# Mutating a helical minibinder against an addiction module antidote protein

The starting design was a 76-residue helical minibinder, modelled against an addiction module antidote protein from Flammeovirga. All the structures and binding effects described here came from prediction, and none from an experiment at the bench.

Target sequence: MEHTEIRAYETSNYFEDVMEAYEYFQFVKNTNNPDDIIIALNNVIKYIGVAKISIETGLNRNSLYKTLSGKTKPKFHTIMNIISATEKFILELNESKKDSLKKKKSLV

Starting design: MKELLKEVKKEVKSFKDRKDKDLAYVFMALISRWEKAKNDPDFEEFKKKFKKRVREMAKEGSDNPVLLSFLKRALQ

Co-folded model of the target and the binder:
């Protein structure tokens, strides 16, 4: 259980909301470092949900894991598709959060 | 906090440990949110949460002395 022993170190656990995850990813993208981008993409996907990204990209969970592990040499097109699906989902989640806040405000 | 953000951005390129890099990028996102939040009416609540998270990062997230120095500066 050693990897679960350091739960506080998982990057996905540090995001407070989806827009923080989005900003984190933008900072990493601007480095233009492919290795860092792949790591960051994995962290963001863990936070927002692997299942939706799997559906949007057509890659099952194991394929996503392998693609984002750095152990394979994925095509640029594949990485760009995953990024596009991820950023789209973040924005959808943020819109759902805004709608939830509006509902809460209306009930008060 | 803008100056701190620039320094972290410069130094993260040289970090070797994946955890240190990830924490640095999360910290950069937090600093960016601080800069946006400082004029909001909820800033005092944000500041409390920000400092709590930075303390946790400093205690349990990294042994890298450069990153720890940056985290401690944010608590001042």
């Amino acid at each position: 259980m050693e990897h679960t022993e350091i739960r506080a170190y998982e990057t996905s656990n540090y995001f407070e909301d989806v827009m923080e995850a989005y900003e984190y990813f933008q900072f990493v993208k601007n480095t233009n470092n492919p290795d860092d981008i792949i790591i960051a993409l994995n962290n963001v996907i863990k936070y927002i949900g692997v299942a939706k990204i799997s559906i949007e990209t057509g890659l099952n969970r194991n394929s996503l894991y392998k693609t984002l592990s750095g152990k394979t040499k994925p095509k640029f097109h594949t990485i760009m598709n995953i990024i596009s699906a991820t950023e789209k989902f973040i924005l959808e989640l943020n819109e759902s959060k805004k709608d939830s806040l509006k509902k809460k405000k209306s009930l008060v | 906090m803008k100056e701190l953000l620039k320094e972290v951005k410069k130094e993260v390129k040289s970090f070797k440990d994946r955890k240190d890099k990830d924490l640095a990028y999360v910290f950069m996102a937090l600093i960016s949110r601080w800069e946006k939040a400082k004029n909001d009416p909820d800033f005092e609540e944000f500041k409390k949460k920000f400092k709590k998270r930075v303390r946790e990062m400093a205690k349990e997230g990294s042994d890298n002395p450069v990153l720890l120095s940056f985290l401690k500066r944010a608590l001042q």

The binder lay with its second helix across the target. At one end of that helix, Asp22 hydrogen-bonded to the target's Thr11, Tyr24 and Asn43, and Lys21 paired with the target's Asp36. In the middle, the binder's Tyr25, Val26, Met28 and Ala29 covered a largely hydrophobic surface around the target's Tyr24 and Phe27. Further along, the binder's Arg33 and Lys36, joined by Lys49 and Arg53 from helix 3, faced an acidic stretch formed by the target's Glu16, Asp17, Glu20 and Glu23. Helix 3 also reached the target's Tyr9 and Tyr14, while helix 1 touched Phe27.

Each mutant was made from, and compared with, the best design up to that point, called the parent.

## V26D

V26D was predicted to be strongly deleterious. In the parent, Val26 of helix 2 rested against the target's Tyr24, whereas the mutant could not be placed on the target with confidence. A carboxylate here would probably have to shed its water beside an aromatic ring, with the target's acidic Glu20 nearby. The mutation was dropped.

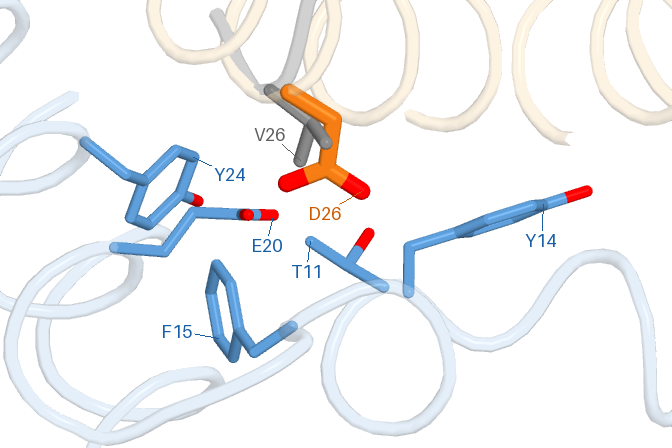
V26D, laid onto the parent's pose, with the old side chain in gray, the new one in orange and target residues including Tyr14, Glu20 and Tyr24 in blue. Only one of the repeated predictions is pictured each time, with dashes for its possible hydrogen bonds; some don't hold up in repeat predictions, and the text doesn't count them.

## K36R

The K36R mutation was predicted to be neutral. Lys36, in helix 2, formed a salt bridge with the target's Glu23, and arginine made the same pairing. Either positive group apparently served, and the parent kept its lysine.

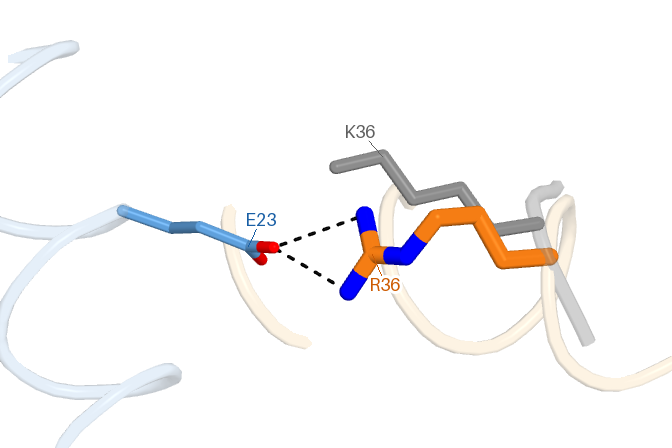
K36R beside the target's Glu23.

## R53Y

R53Y gave a poorer predicted binder. From helix 3, Arg53 had formed salt bridges with the target's Glu16 and Glu20 and a hydrogen bond to the backbone of its Tyr14. With tyrosine, the model found no reliable binding arrangement. The likely cost was the loss of a positive charge facing an acidic patch, and arginine stayed.

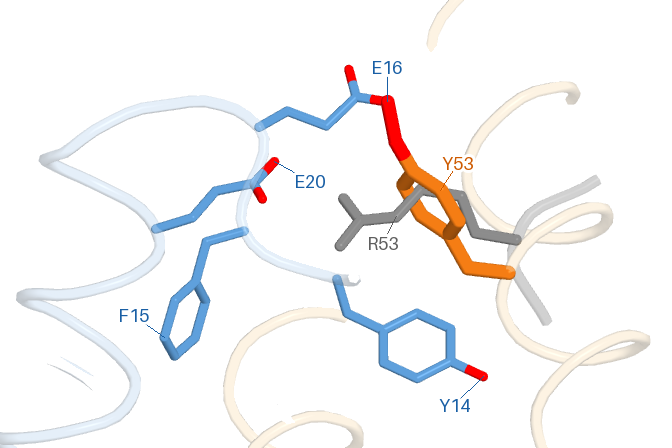
R53Y near the target's Tyr14, Glu16 and Glu20.

## M28L

Predicted binding was essentially unchanged by M28L. Leucine lay against the target's Phe27, as Met28 of helix 2 had done. On the binder's first helix, Lys9 came into contact with that ring while Leu5 lost touch with it. One hydrophobic side chain seemed to cover Phe27 about as well as the other, and the mutation was not kept.

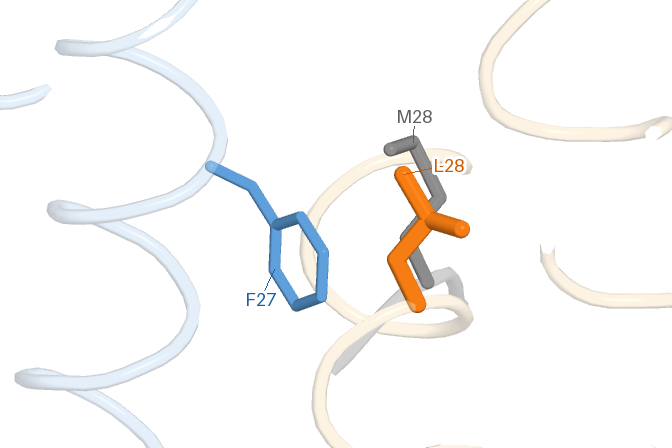
M28L next to the target's Phe27.

## G61N

G61N was also predicted to be neutral. Gly61, in a binder loop, only grazed the target's Tyr9 and Tyr14, and asparagine did no more than brush Tyr14. The neighboring Glu60 gained a hydrogen bond to Tyr14, without an evident benefit. The position looked peripheral, and the starting design remained the parent.

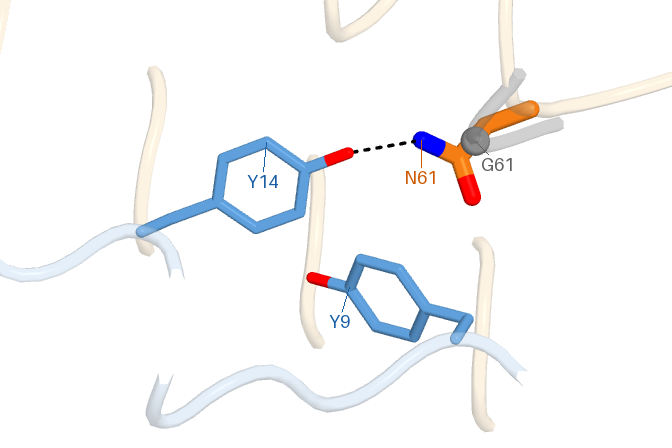
G61N with the target's Tyr9 and Tyr14.

## Y25F

The Y25F mutant was a better predicted binder. Tyr25, in helix 2, had nestled among the target's Tyr24, Val28 and Thr31. Phenylalanine preserved those contacts and also engaged the target's Phe27. The tyrosine hydroxyl had shown no hydrogen bond to the target, so removing it may have spared the cost of burying a polar group and let the ring settle further into the hydrophobic patch. This mutant became the parent.

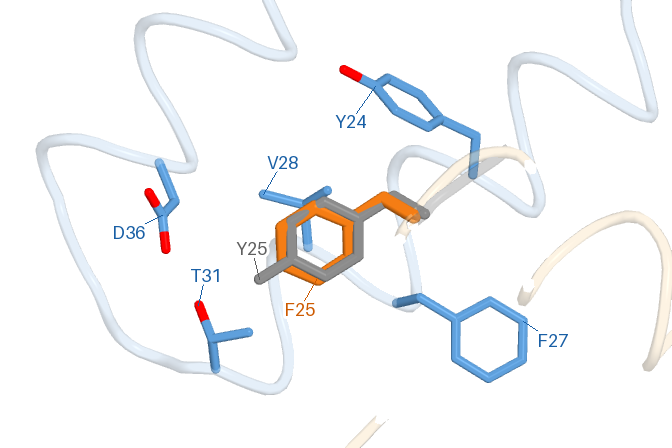
Y25F among the target's Tyr24, Phe27, Val28 and Thr31.

## K19E

Reversing a charge with K19E was predicted to be neutral. In the new parent, Lys19 of helix 2 sat close to the target's Arg7, a pairing of like charges. Glutamate removed that repulsion but made only glancing contact with Arg7 and formed no salt bridge. Relieving the repulsion was apparently not enough, and the mutation was set aside.

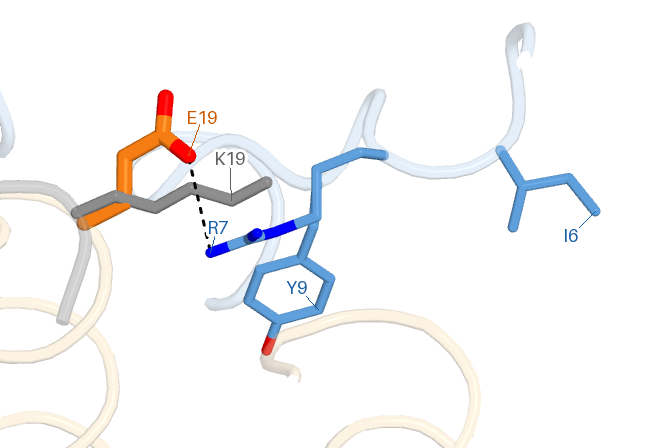
K19E near the target's Ile6, Arg7 and Tyr9.

## L30Y + R53K

Together, L30Y + R53K were predicted to be neutral. Leu30 of helix 2 had scarcely reached the target's Glu20, whereas tyrosine lay against it and hydrogen-bonded to the backbone of the target's Tyr14. At binder position 53, lysine held the salt bridge to Glu16 but gave up arginine's links to Glu20 and to that same backbone.

The backbone hydrogen bond had thus passed from one binder residue to another. A gain may have offset a loss, although neither mutation was tested alone. The parent was unchanged.

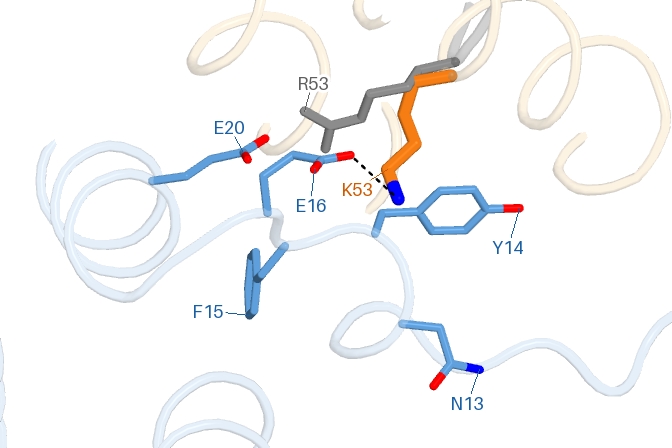
R53K, from the L30Y + R53K mutant, near the target's Tyr14, Glu16 and Glu20.

## K19I

K19I was predicted to be beneficial. Isoleucine removed the positive charge beside the target's Arg7 and made contact with the target's Tyr9. Since glutamate had also relieved the repulsion without helping, the gain more plausibly came from setting a hydrophobic side chain against the aromatic ring. K19I joined Y25F in the parent.

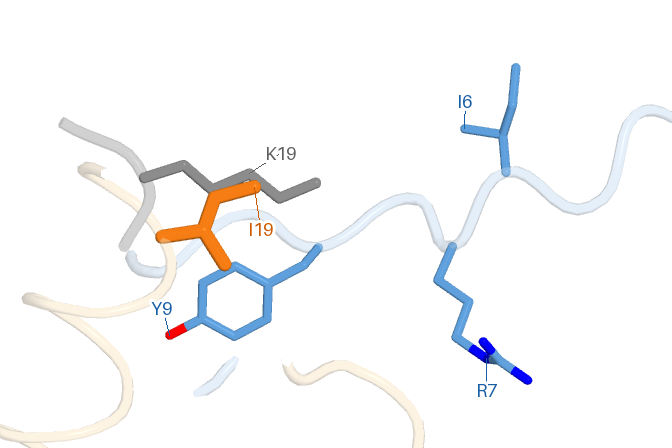
K19I with the target's Ile6, Arg7 and Tyr9.

## V26T

With V26T, the design became a poorer predicted binder. In this parent, Val26 touched both Tyr14 and Tyr24 of the target. Threonine traded those contacts for a hydrogen bond to the target's Tyr9, and the binder's Arg18 lost its salt bridge to the target's Asp36.

Threonine is nearly the same shape as valine, so polarity was the likely problem. That reading also fitted the larger penalty from charged aspartate. Valine was retained.

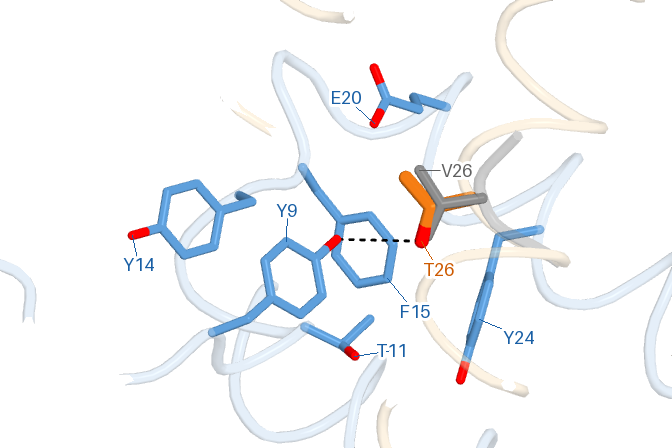
V26T among the target's Tyr9, Tyr14 and Tyr24.

## R18S + S32Q

The pair R18S + S32Q was predicted to be deleterious. Arg18, early in helix 2, had paired with the target's Asp36 and leaned on its Ile39, while the much shorter serine hardly reached Ile39. Further along the helix, glutamine kept Ser32's contact with the target's Phe27 but not its hydrogen bond to Glu23. The binder's Val26 also lost contact with the target's Tyr14. Both mutations removed polar interactions, so either could have been responsible, and neither was kept.

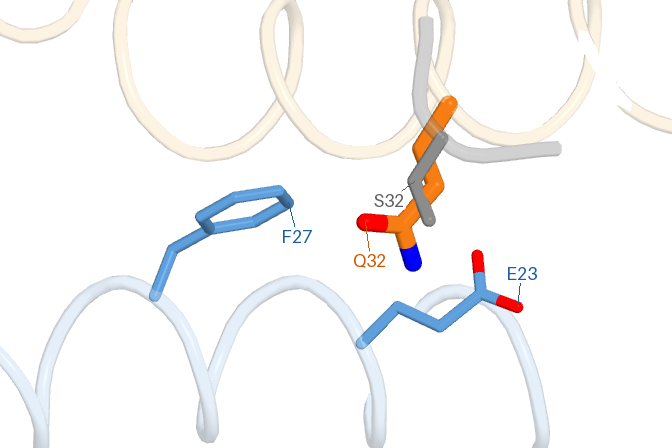
S32Q, from the R18S + S32Q mutant, beside the target's Glu23 and Phe27.

## D22E + R33Y

D22E + R33Y produced a poorer predicted binder. Glutamate preserved the hydrogen bonds from binder position 22 to the target's Thr11, Tyr24 and Asn43, and also touched its Tyr9. At position 33, arginine's salt bridges to the target's Asp17 and Glu20 gave way to a tyrosine that hydrogen-bonded to Asp17 and lay along Asp17, Met19 and Glu20.

Losing a charge opposite the acidic stretch was a plausible cause, as with R53Y, but strain from the longer glutamate could not be excluded. Both mutations were discarded.

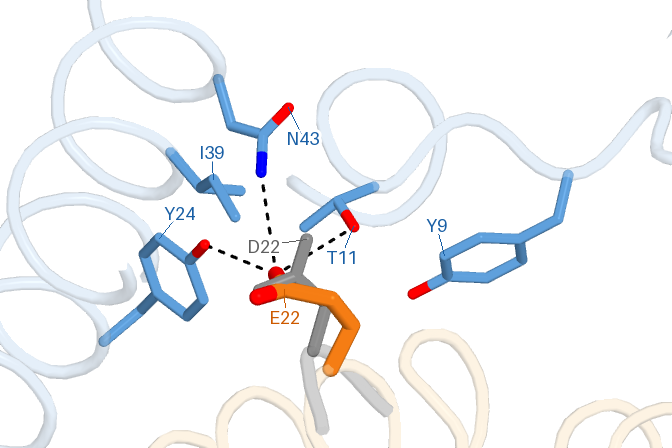
D22E, from the D22E + R33Y mutant, with the target's Tyr9, Thr11, Tyr24 and Asn43.

## K9R + M57R

Introducing K9R + M57R was predicted to be deleterious. The binder's Lys9, in helix 1, had rested on the target's Phe27, which arginine only skimmed. In helix 3, Arg57 still contacted the target's Tyr14, as methionine had. Thinner cover over Phe27 or a charge in place of a hydrophobic neighbor of Tyr14 might have hurt, but the contacts did not settle it. The parent stood.

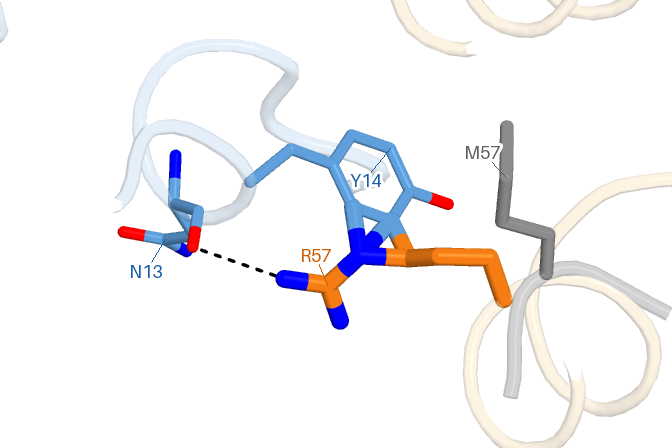
M57R, from the K9R + M57R mutant, near the target's Asn13 and Tyr14.

## M28Q

The M28Q mutant was a much poorer predicted binder and was rejected. Met28 had lain against the target's Phe27, and with glutamine the modelled complex became too uncertain to read. Glutamine is about as long as methionine but ends in a polar amide. Given that leucine had been tolerated in the starting design, the position appeared to depend on hydrophobic character more than on exact shape.

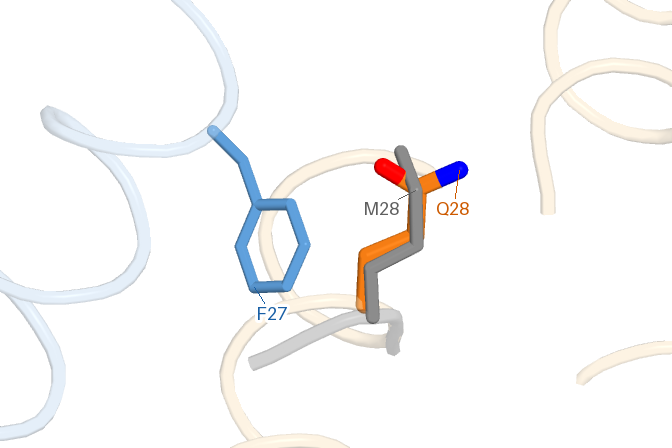
M28Q next to the target's Phe27.

## S32R + K36R

S32R + K36R was predicted to be deleterious as well. Arg32 touched the target's Phe27 but lost serine's hydrogen bond to the target's Glu23, while Arg36 maintained the salt bridge to that glutamate. K36R alone had been neutral, albeit in an earlier parent, so suspicion fell on S32R. Both larger residues tried at position 32 had lost the same hydrogen bond, suggesting that a small hydroxyl suited the spot. The pair was not carried forward.

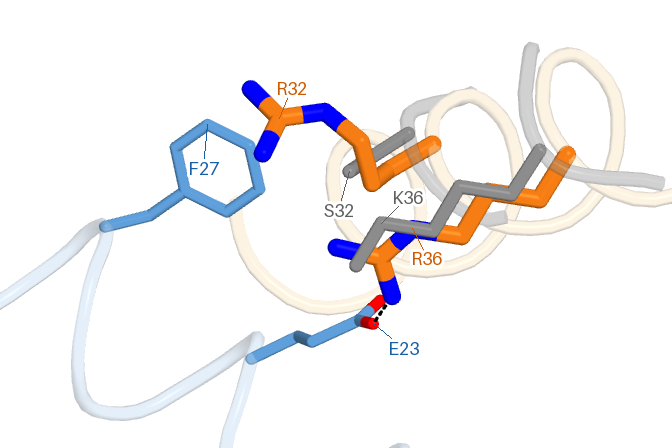
S32R + K36R with the target's Glu23 and Phe27.

## L30K + M57L

The L30K + M57L mutant was a better predicted binder. Where Leu30 had made only marginal contact with the target's Glu20, lysine formed salt bridges with Glu16 and Glu20, lay against Tyr14 and hydrogen-bonded to its backbone. Leu57 kept methionine's contact with the target's Tyr14. Elsewhere, the binder's Arg53 gave up its bond to the Tyr14 backbone, Val26 lost contact with Tyr14, and Asp22 lost its hydrogen bond to the target's Tyr24.

Lysine supplied a positive charge that tyrosine at this position had lacked, which could explain the gain. Leucine may also have contributed, however, since the two were never separated. Both were kept.

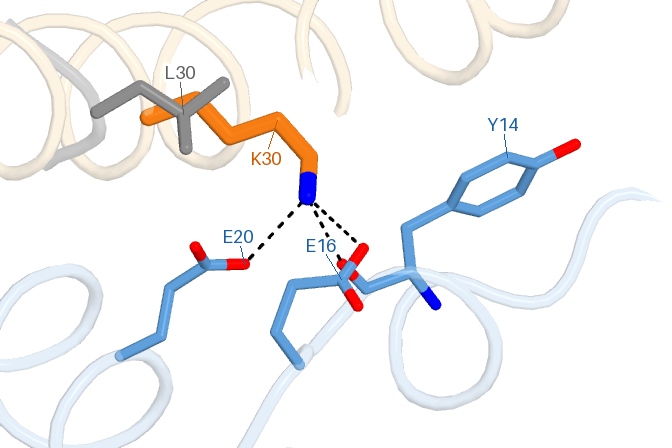
L30K, from the L30K + M57L mutant, with the target's Tyr14, Glu16 and Glu20.

## The resulting design

The best design overall carried K19I + Y25F + L30K + M57L. It was a far better predicted binder than the starting design, and its interface was modelled with confidence.

Final sequence: MKELLKEVKKEVKSFKDRIDKDLAFVFMAKISRWEKAKNDPDFEEFKKKFKKRVRELAKEGSDNPVLLSFLKRALQ

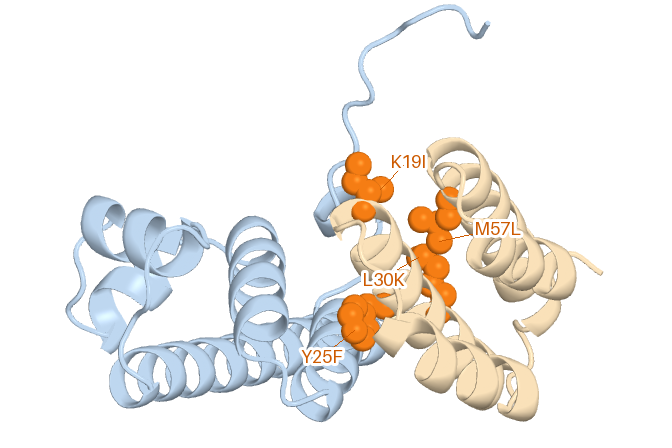
The whole final complex, with the target in pale blue, the binder in pale orange and the side chains that differ from the start as orange spheres.

## What the predictions favored for this target

The predictions favored a hydrophobic center on helix 2, with binder Phe25, Val26 and methionine or leucine at 28 covering the target's Tyr24, Phe27 and their neighbors. At the edge, they favored binder Ile19 against the target's Tyr9. Both preferred residues at binder position 57, methionine and leucine, were hydrophobic partners for the target's Tyr14, though that position was never varied alone.

Opposite the target's Glu16, Asp17, Glu20 and Glu23, the favored design placed positive side chains at binder positions 30, 33, 36 and 53, with lysine and arginine equally acceptable at 36. It also retained binder Asp22 for the target's Thr11 and Asn43, Arg18 and Lys21 for Asp36, and a small Ser32 for Glu23, although the evidence at 18, 22, 30, 32 and 33 came from paired mutations and 21 was never varied.

The clearest things to avoid were polar or charged side chains at binder positions 26 and 28, and tyrosine in place of the positive charge at 53. Less certainly, the predictions also argued against tyrosine at 33 and larger side chains at 32.